# Mutations at the interface between a minibinder and Tubby C 2

A leucine on a loop of the target, Tubby C 2 from Corynebacterium, stood out in the binding site, where both a strand and the helix of a 65-residue minibinder met it. All structures and outcomes described here came from computation, with predictions rather than assays deciding each comparison.

Target sequence: MTTVWWRGAALEGTDAAVATVEGATITADGHRITMVSTSPASLRGVDERGQRYLLRKTSLTVARYAAECGGRPYTVRRTRGRCRDIIDARGITVATTNGHLNGELEVTVQGDCASEALVGDLLFITWALTYVDTPTRRLRY

Starting binder: KFYYYVEPFSSYLDEDDYEYYYLYIYANKNGEYRYFYIYFSAYATEYVDEQLEKYIEELIKKYFQ

This is the structural model for those sequences.
Amino acid sequence: MTTVWWRGAALEGTDAAVATVEGATITADGHRITMVSTSPASLRGVDERGQRYLLRKTSLTVARYAAECGGRPYTVRRTRGRCRDIIDARGITVATTNGHLNGELEVTVQGDCASEALVGDLLFITWALTYVDTPTRRLRY
Amino acid sequence: KFYYYVEPFSSYLDEDDYEYYYLYIYANKNGEYRYFYIYFSAYATEYVDEQLEKYIEELIKKYFQ
């Protein structure tokens, strides 16, 4: 279980930033994902290999989202307030998020989610969630 | 019987986990069309959409009855 934080445009671990965002592009070791929509209804990105990433609202409010990242589906649902579970196709919670009033997004990565694909998927999903669960990026909607 | 389309155009989540929504609702019952602008608030739980859907349906029934 590892906790990292989106602070501004950087995803910060205990020692160093593990990802940064410049303009619309999320960059991390082995990953480069460009956001092509940041609407709270449908947040979309494309990586350097043309793989598509989607976080789509599935309820009237922002309580429920579905993600699809290179054909890998996720359920992204609010538990309370600015907190969410990110659940993979197997029904396993792979990460949780907690948005804070100071504009930061706390990300807790669960267990043995070590695949490179999951890392990229979580980079996209958690950055996209800063547009929903932080007061800094959630425009009045 | 009726059906409706909801277009949320503003929402806000406060520091006490209370969520506020400003919504346009486009409703149709038996060929009669109505637009509503509504304000809705509730604690930001996993059940908020069910609460909102119930509120909208009751509102529409009230205005078409």

That leucine, target L60, lay against binder V6, L52 and E53, while binder D49 hydrogen-bonded to the surrounding S59–T61 loop. The site was also rich in arginine: binder D17 formed a salt bridge with target R80, and binder E19 with target R78 and R138. Each trial applied script-chosen mutations to the best binder so far, the incumbent.

## The arginine patch and the first strand

In trial 1, the D17G+V48S variant, modelled with the target, was seemingly a weaker binder. Glycine gave up the second strand's salt bridge to target R80 and only grazed R82 and L101, while serine in the helix lost valine's contact with target T61. The binder also shifted, losing backbone hydrogen bonds to target Y141 and R82. Either mutation could have been responsible.

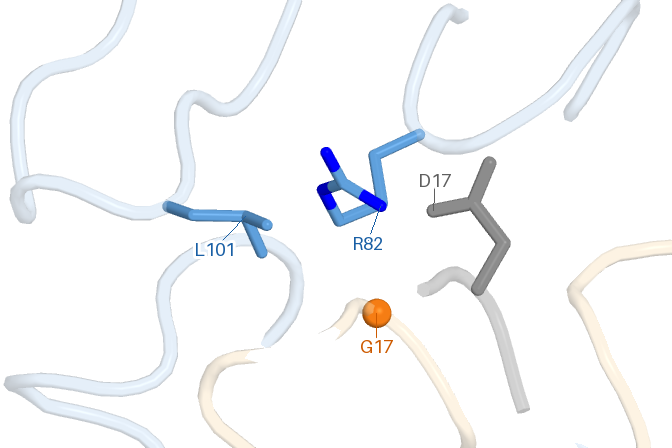
D17G near target R82 and L101, with the old binder laid onto the new pose, the old side chain gray, the new orange and target residues blue. Here and below, any dashes link polar atoms that lie close in one sampled model; a bond that most other predictions lack is treated as absent in the text.

With P8L+L13M in trial 2, the binder's predicted hold on the target tightened. Both positions lay in the first strand. L8 rested against target Y141, which proline had only brushed, and M13 kept leucine's contacts with target G81 and R82. Removing a proline may also have suited the strand, although neither mutation was tested alone. This variant became the incumbent.

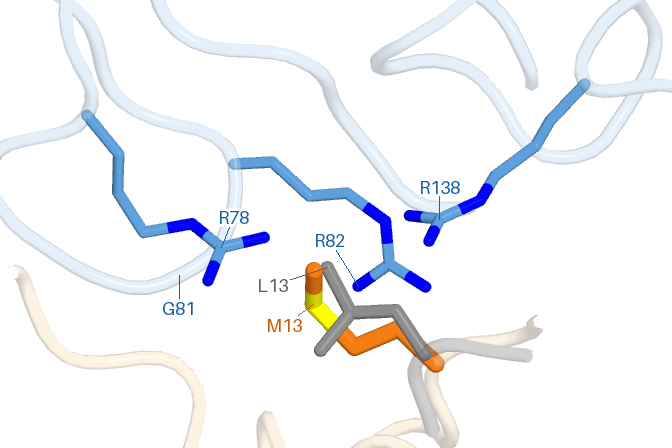
L13M beside target R78, G81, R82 and R138.

Trial 3 modelled F9Y+A44R, which appeared to impair binding severely. Binder F9, in the first strand, had hardly reached target Y141, whereas loop residue A44 had sat against target R78 and G81, sharing a backbone hydrogen bond with the latter. The variant could not be placed reliably. A long, positive side chain among the target's arginines was a plausible but unproven cause.

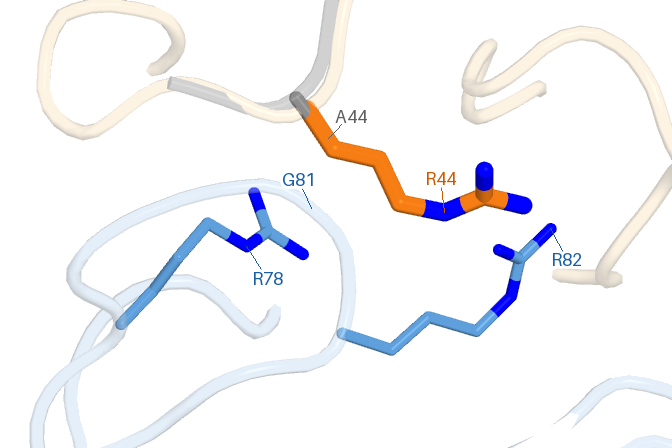
A44R beside target R78, G81 and R82.

## The leucine loop and the second strand

In trial 4, the binder was altered by L8F+D49R, and its predicted grip loosened greatly. Binder L8 had touched target Y141, and D49 had hydrogen-bonded from the helix to target S59 and T61 and to the backbone of L60 and T61. No dependable arrangement emerged for the variant. Arginine cannot accept hydrogen bonds as aspartate does, so it may have dismantled this network, though the bulkier F8 could have contributed.

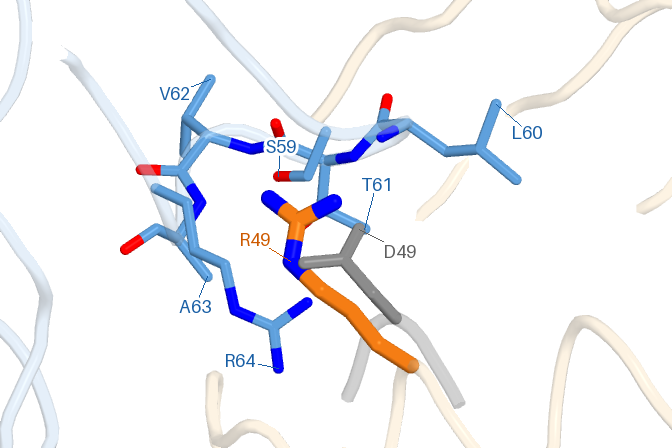
D49R at target S59 through R64, with the variant laid onto the earlier design's pose.

The E19D+Y63E variant of trial 5 was predicted to bind more weakly than the incumbent. Aspartate, one carbon shorter than glutamate, kept the second strand's salt bridge to target R78 but lost the one to R138. Binder position 63, in the helix, made no lasting contact in either form, which suggested shorter reach at position 19 as the likelier cause.

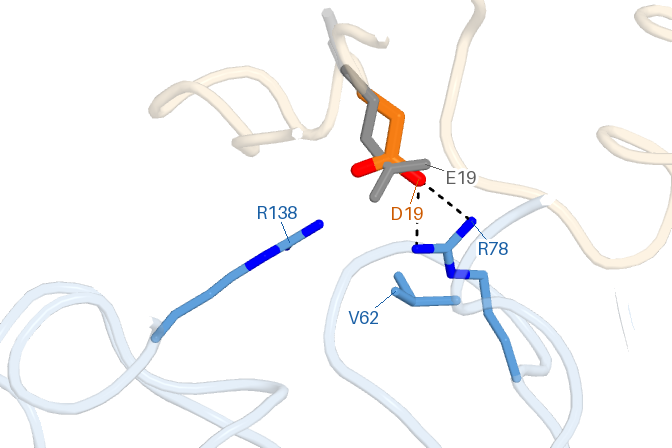
E19D with target V62, R78 and R138.

In trial 6, Y21W+E53Y had essentially no effect on predicted binding. Binder W21 lay against target T61 as tyrosine had, and Y53 took over glutamate's contact with target L60. Binder L8 gained contact with L60, while D49 lost its hydrogen bond to target S59. The larger rings brought no evident net benefit, and the incumbent stayed.

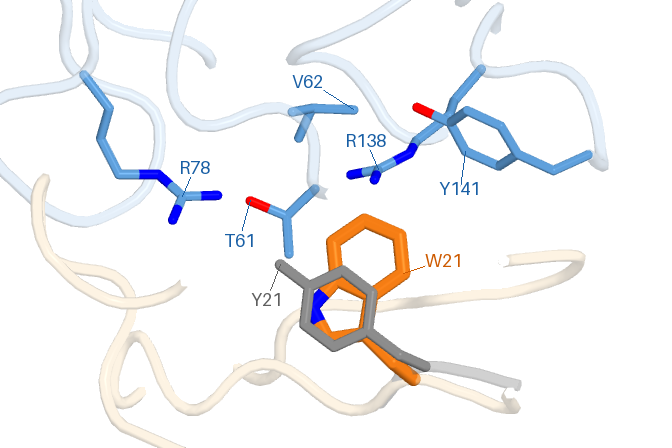
Y21W with target T61, V62, R78, R138 and Y141.

The E19I+L52I variant, modelled in trial 7, was seemingly a far weaker binder. Isoleucine at position 19 removed the charge that had paired with target R78 and R138, and at position 52 it put a beta-branched side chain where the helix met target L60. The binder's placement became uncertain. Loss of the salt bridges offered a ready explanation, but the two effects were not separated.

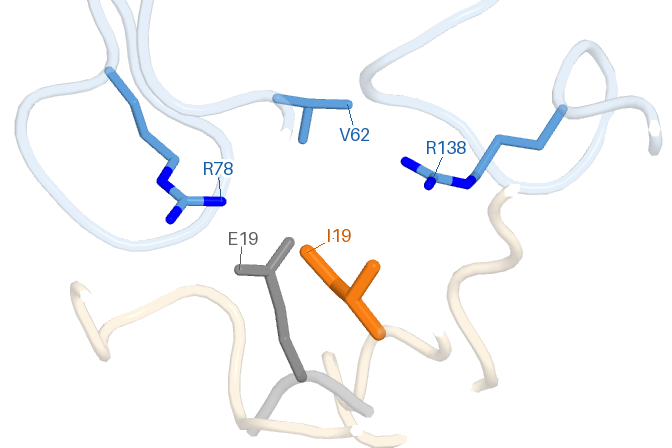
E19I with target V62, R78 and R138.

## The strands and their connecting loop

With S11Y+D17G in trial 8, the computed hold on the target tightened. Binder S11 had hydrogen-bonded to target R138; tyrosine instead settled against P40, V62 and V132 and bonded to the V132 backbone. Glycine gave up salt bridges to target R80 and R82. The binder moved, bringing its L8 onto target P40 and A41 and its Y12 onto T136, while losing backbone bonds to target G81 and R82.

Because D17G had been part of an unfavorable pair in trial 1, tyrosine was the likelier source of the gain, with a ring suited to nonpolar neighbors and a hydroxyl able to bond. Both mutations were carried forward.

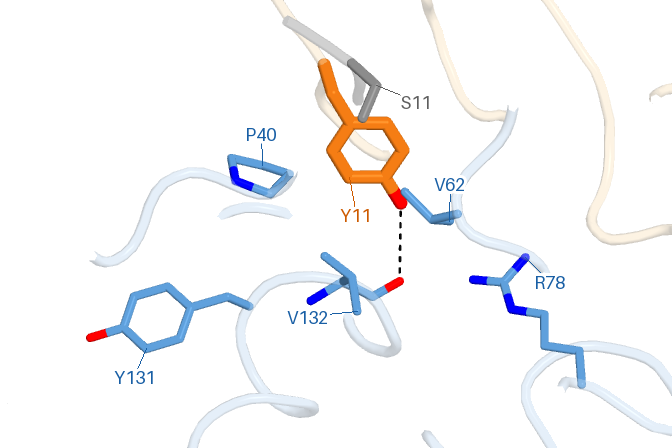
S11Y among target P40, V62, R78, Y131 and V132, with the old binder laid onto the new pose.

Trial 9 modelled D16N+Y21T, which appeared to impair binding. Binder Y21 had leaned on target T61 and hydrogen-bonded to the V62 backbone, whereas the much shorter threonine scarcely reached T61. In the binder's loop, N16 lost a marginal contact with target L101. The binder shifted, drawing its L8 and Y11 off target P40, so the large ring at position 21 may have helped set its orientation.

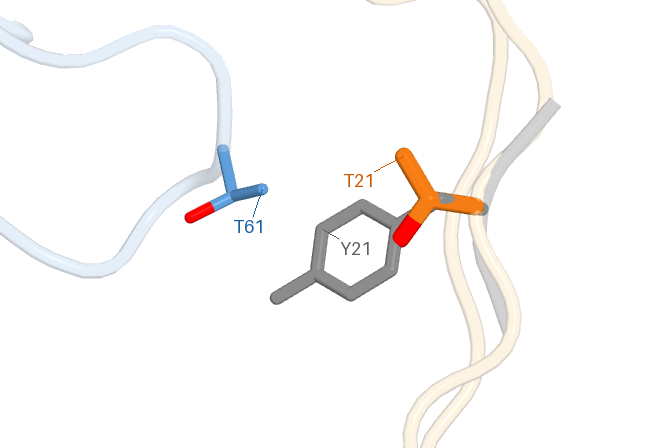
Y21T beside target T61, with the old binder laid onto the new pose.

In trial 10, the binder was altered by E15R+E19K, and its predicted grip loosened sharply. Loop residue E15 had only skimmed target L101 and P135, but E19 had formed a salt bridge with target R78. The variant had no trustworthy placement. Reversing both charges probably created repulsion from this arginine-rich surface.

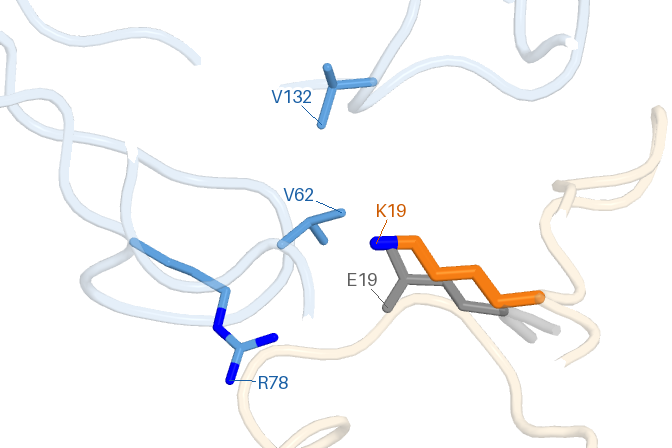
E19K with target V62, R78 and V132.

Built from the incumbent in trial 11, the M13T+A44Y variant was predicted to be much the weaker binder. Binder M13 by then lay along target R82, D133, T134 and P135, with backbone hydrogen bonds to T136. Threonine gained a hydrogen bond to R82 but lost D133, P135 and the T136 bonds. Binder Y44 pressed against target R78 and G81, and Y12 left T136. Both a shorter side chain at 13 and crowding at 44 were plausible causes.

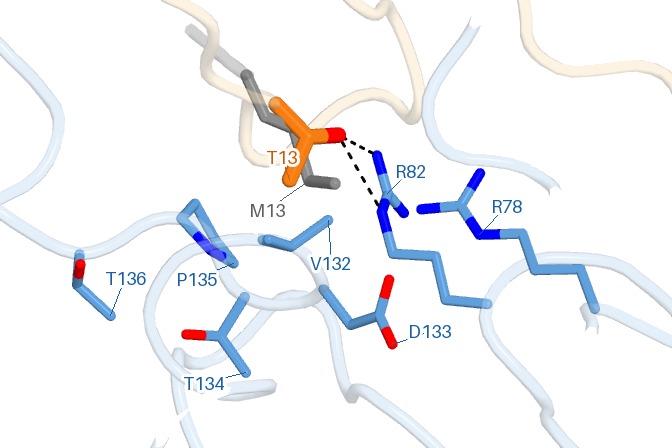
M13T with target R78, R82 and V132 through T136.

## The helix face and neighboring strand positions

In trial 12, L52A+E53Q improved predicted binding. Alanine still touched target L60, and glutamine rested against it where glutamate had made only glancing contact. Binder Y21 gained contact with target V62, T45 a backbone hydrogen bond to target R78, and E46 contact with that arginine, although binder F40 left target T61. A smaller, less charged helix face may have let the binder seat more closely. Both mutations passed into the incumbent.

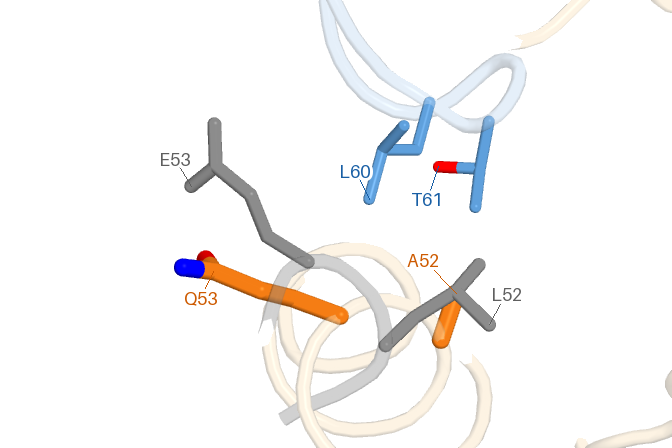
L52A+E53Q beside target L60 and T61.

Modelled with the target in trial 13, the Y3T+L23W variant was seemingly no different as a binder. Neither strand position had made a persistent contact, and T3 made none. W23 reached target L60 and hydrogen-bonded to its backbone, but binder D49 lost its own bond to that backbone and L8 left target P40. Gains and losses may have cancelled, and the mutations were not kept.

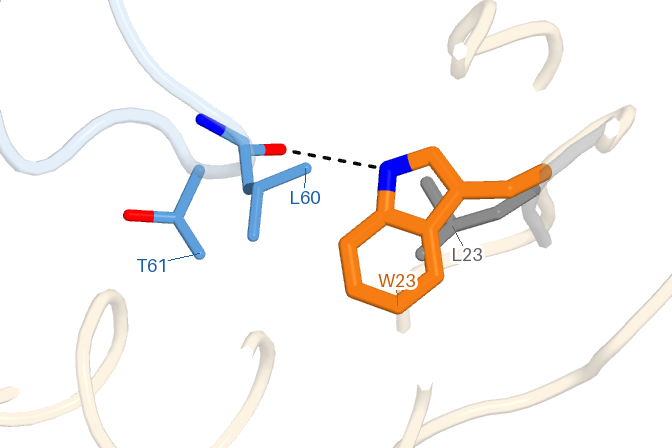
L23W beside target L60 and T61.

With E19D+E57D in trial 14, the predicted hold loosened. Binder D19 retained the salt bridge to target R78, yet binder T45 and E46 lost their contacts with that arginine, and A44 moved from target R82 to R78 and G81. Helix position 57 had no stable target contact before or after. As in trial 5, the result suggested that the acid's length mattered as well as its charge.

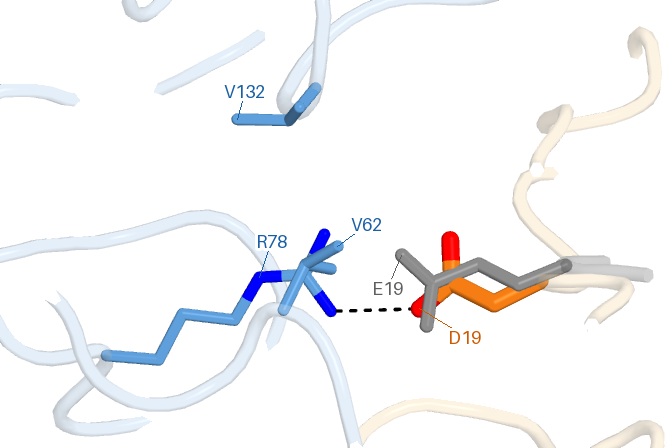
E19D with target V62, R78 and V132.

Trial 15 modelled Y26K+V48S, which appeared to impair binding. Binder position 26, in the second strand, engaged the target in neither form. Serine at 48 again lost valine's contact with target T61, and the nearby binder residues T45 and E46 let go of target R78, with E46 also leaving T79. Valine's nonpolar contact may have steadied this loop, though an effect of K26 remained possible.

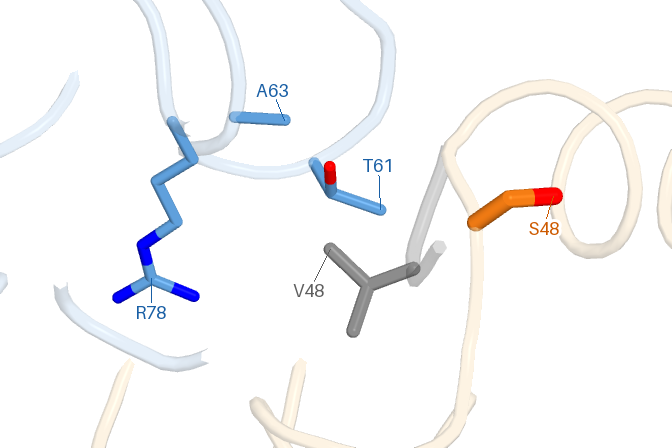
V48S with target T61, A63 and R78.

## The loop before the helix and the strand contacts

In trial 16, the binder was altered by M13I+E46Q, and its computed grip loosened. Isoleucine kept contact with target R82 and T134 but, like threonine, lost D133, P135 and the T136 bonds, suggesting that a beta-branched residue could not match methionine's reach. Binder E46 had lain along target R78, T79 and R80 and bonded to the G81 backbone. Neutral glutamine only brushed them, perhaps for lack of attraction to the arginines.

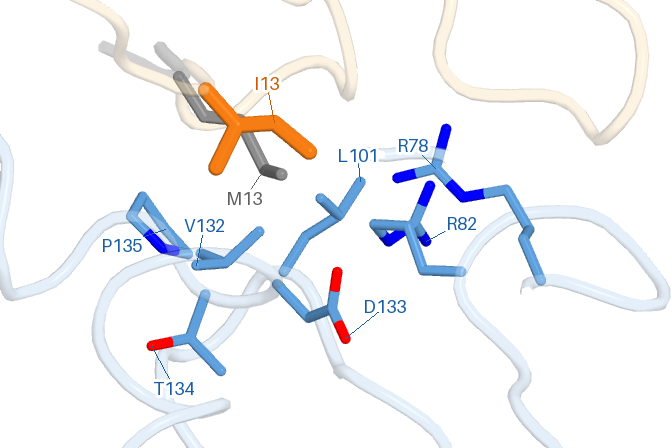
M13I with target R78, R82, L101 and V132 through P135.

The Y43D+V48S variant of trial 17 was predicted to be a weaker binder than the incumbent. Position 43, in the third strand, traded faint contacts with target R82 and L101 for a faint one with T61. Binder S48 lost contact with T61, and loop residues A44, T45 and E46 lost contacts with target R82 or R78. V48S had now fared worse with three different partners, which implicated it without isolating it.

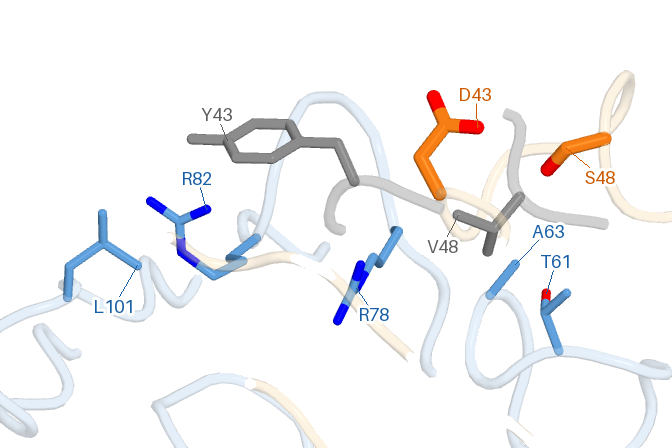
Y43D+V48S with target T61, A63, R78, R82 and L101.

In trial 18, Y11R+Y21F greatly weakened predicted binding. Binder R11 kept contact with target V62 and the bond to the V132 backbone, but left P40 and brought a positive charge close to target R78. Binder F21, lacking the hydroxyl, stayed on target T61 but lost both its contact and its hydrogen bond with V62. The binder shifted, and its Y12 left target T136. Repulsion and the missing hydroxyl may both have contributed.

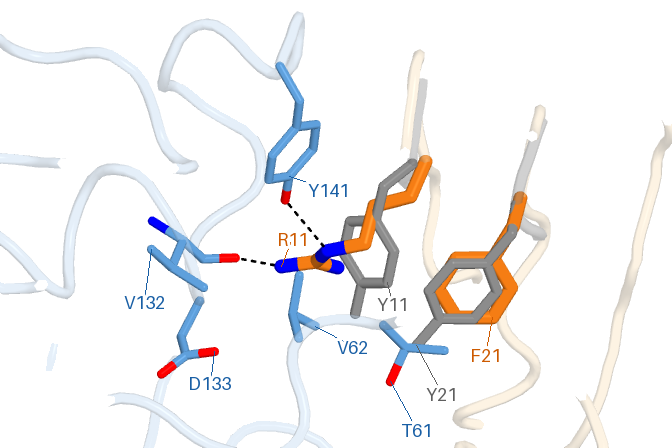
Y11R+Y21F with target T61, V62, V132, D133 and Y141, with the old binder laid onto the new pose.

## The whole interface

The best design was that of trial 12, which carried P8L+S11Y+L13M+D17G+L52A+E53Q. It was predicted to bind far better than the starting binder, and its interface was modelled with confidence.

Final binder: KFYYYVELFSYYMDEDGYEYYYLYIYANKNGEYRYFYIYFSAYATEYVDEQAQKYIEELIKKYFQ

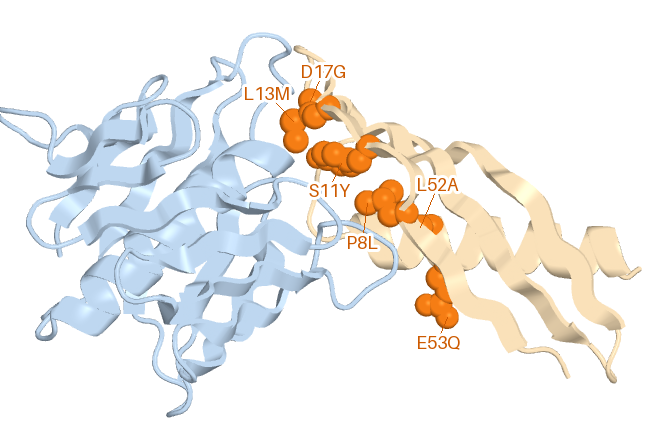
The final complex, with the target pale blue, the binder pale orange and side chains that differ from the start as orange spheres.

Because mutations came in pairs, preferences at single positions remained inferences. Along the binder's first strand, the predictions favored leucine at 8 against target P40 and K57, tyrosine at 11 among target P40, V62 and V132, and a long, flexible methionine at 13 along target R82 and D133–T136. Around target R78, they favored glutamate at binder positions 19 and 46.

At the target's leucine loop, the predictions favored a hydrogen-bonding aspartate at binder position 49, a nonpolar valine at 48 and a large aromatic able to donate a hydrogen bond at 21. Binder V6, A52, Q53 and I56 surrounded target L60, and variants with larger aromatics nearby brought no gain. The changes to avoid, as predicted, were positive charges facing the arginines or replacing D49, a shortened or missing acid at 19, beta-branched residues at 13, and small polar residues at 21 or 48.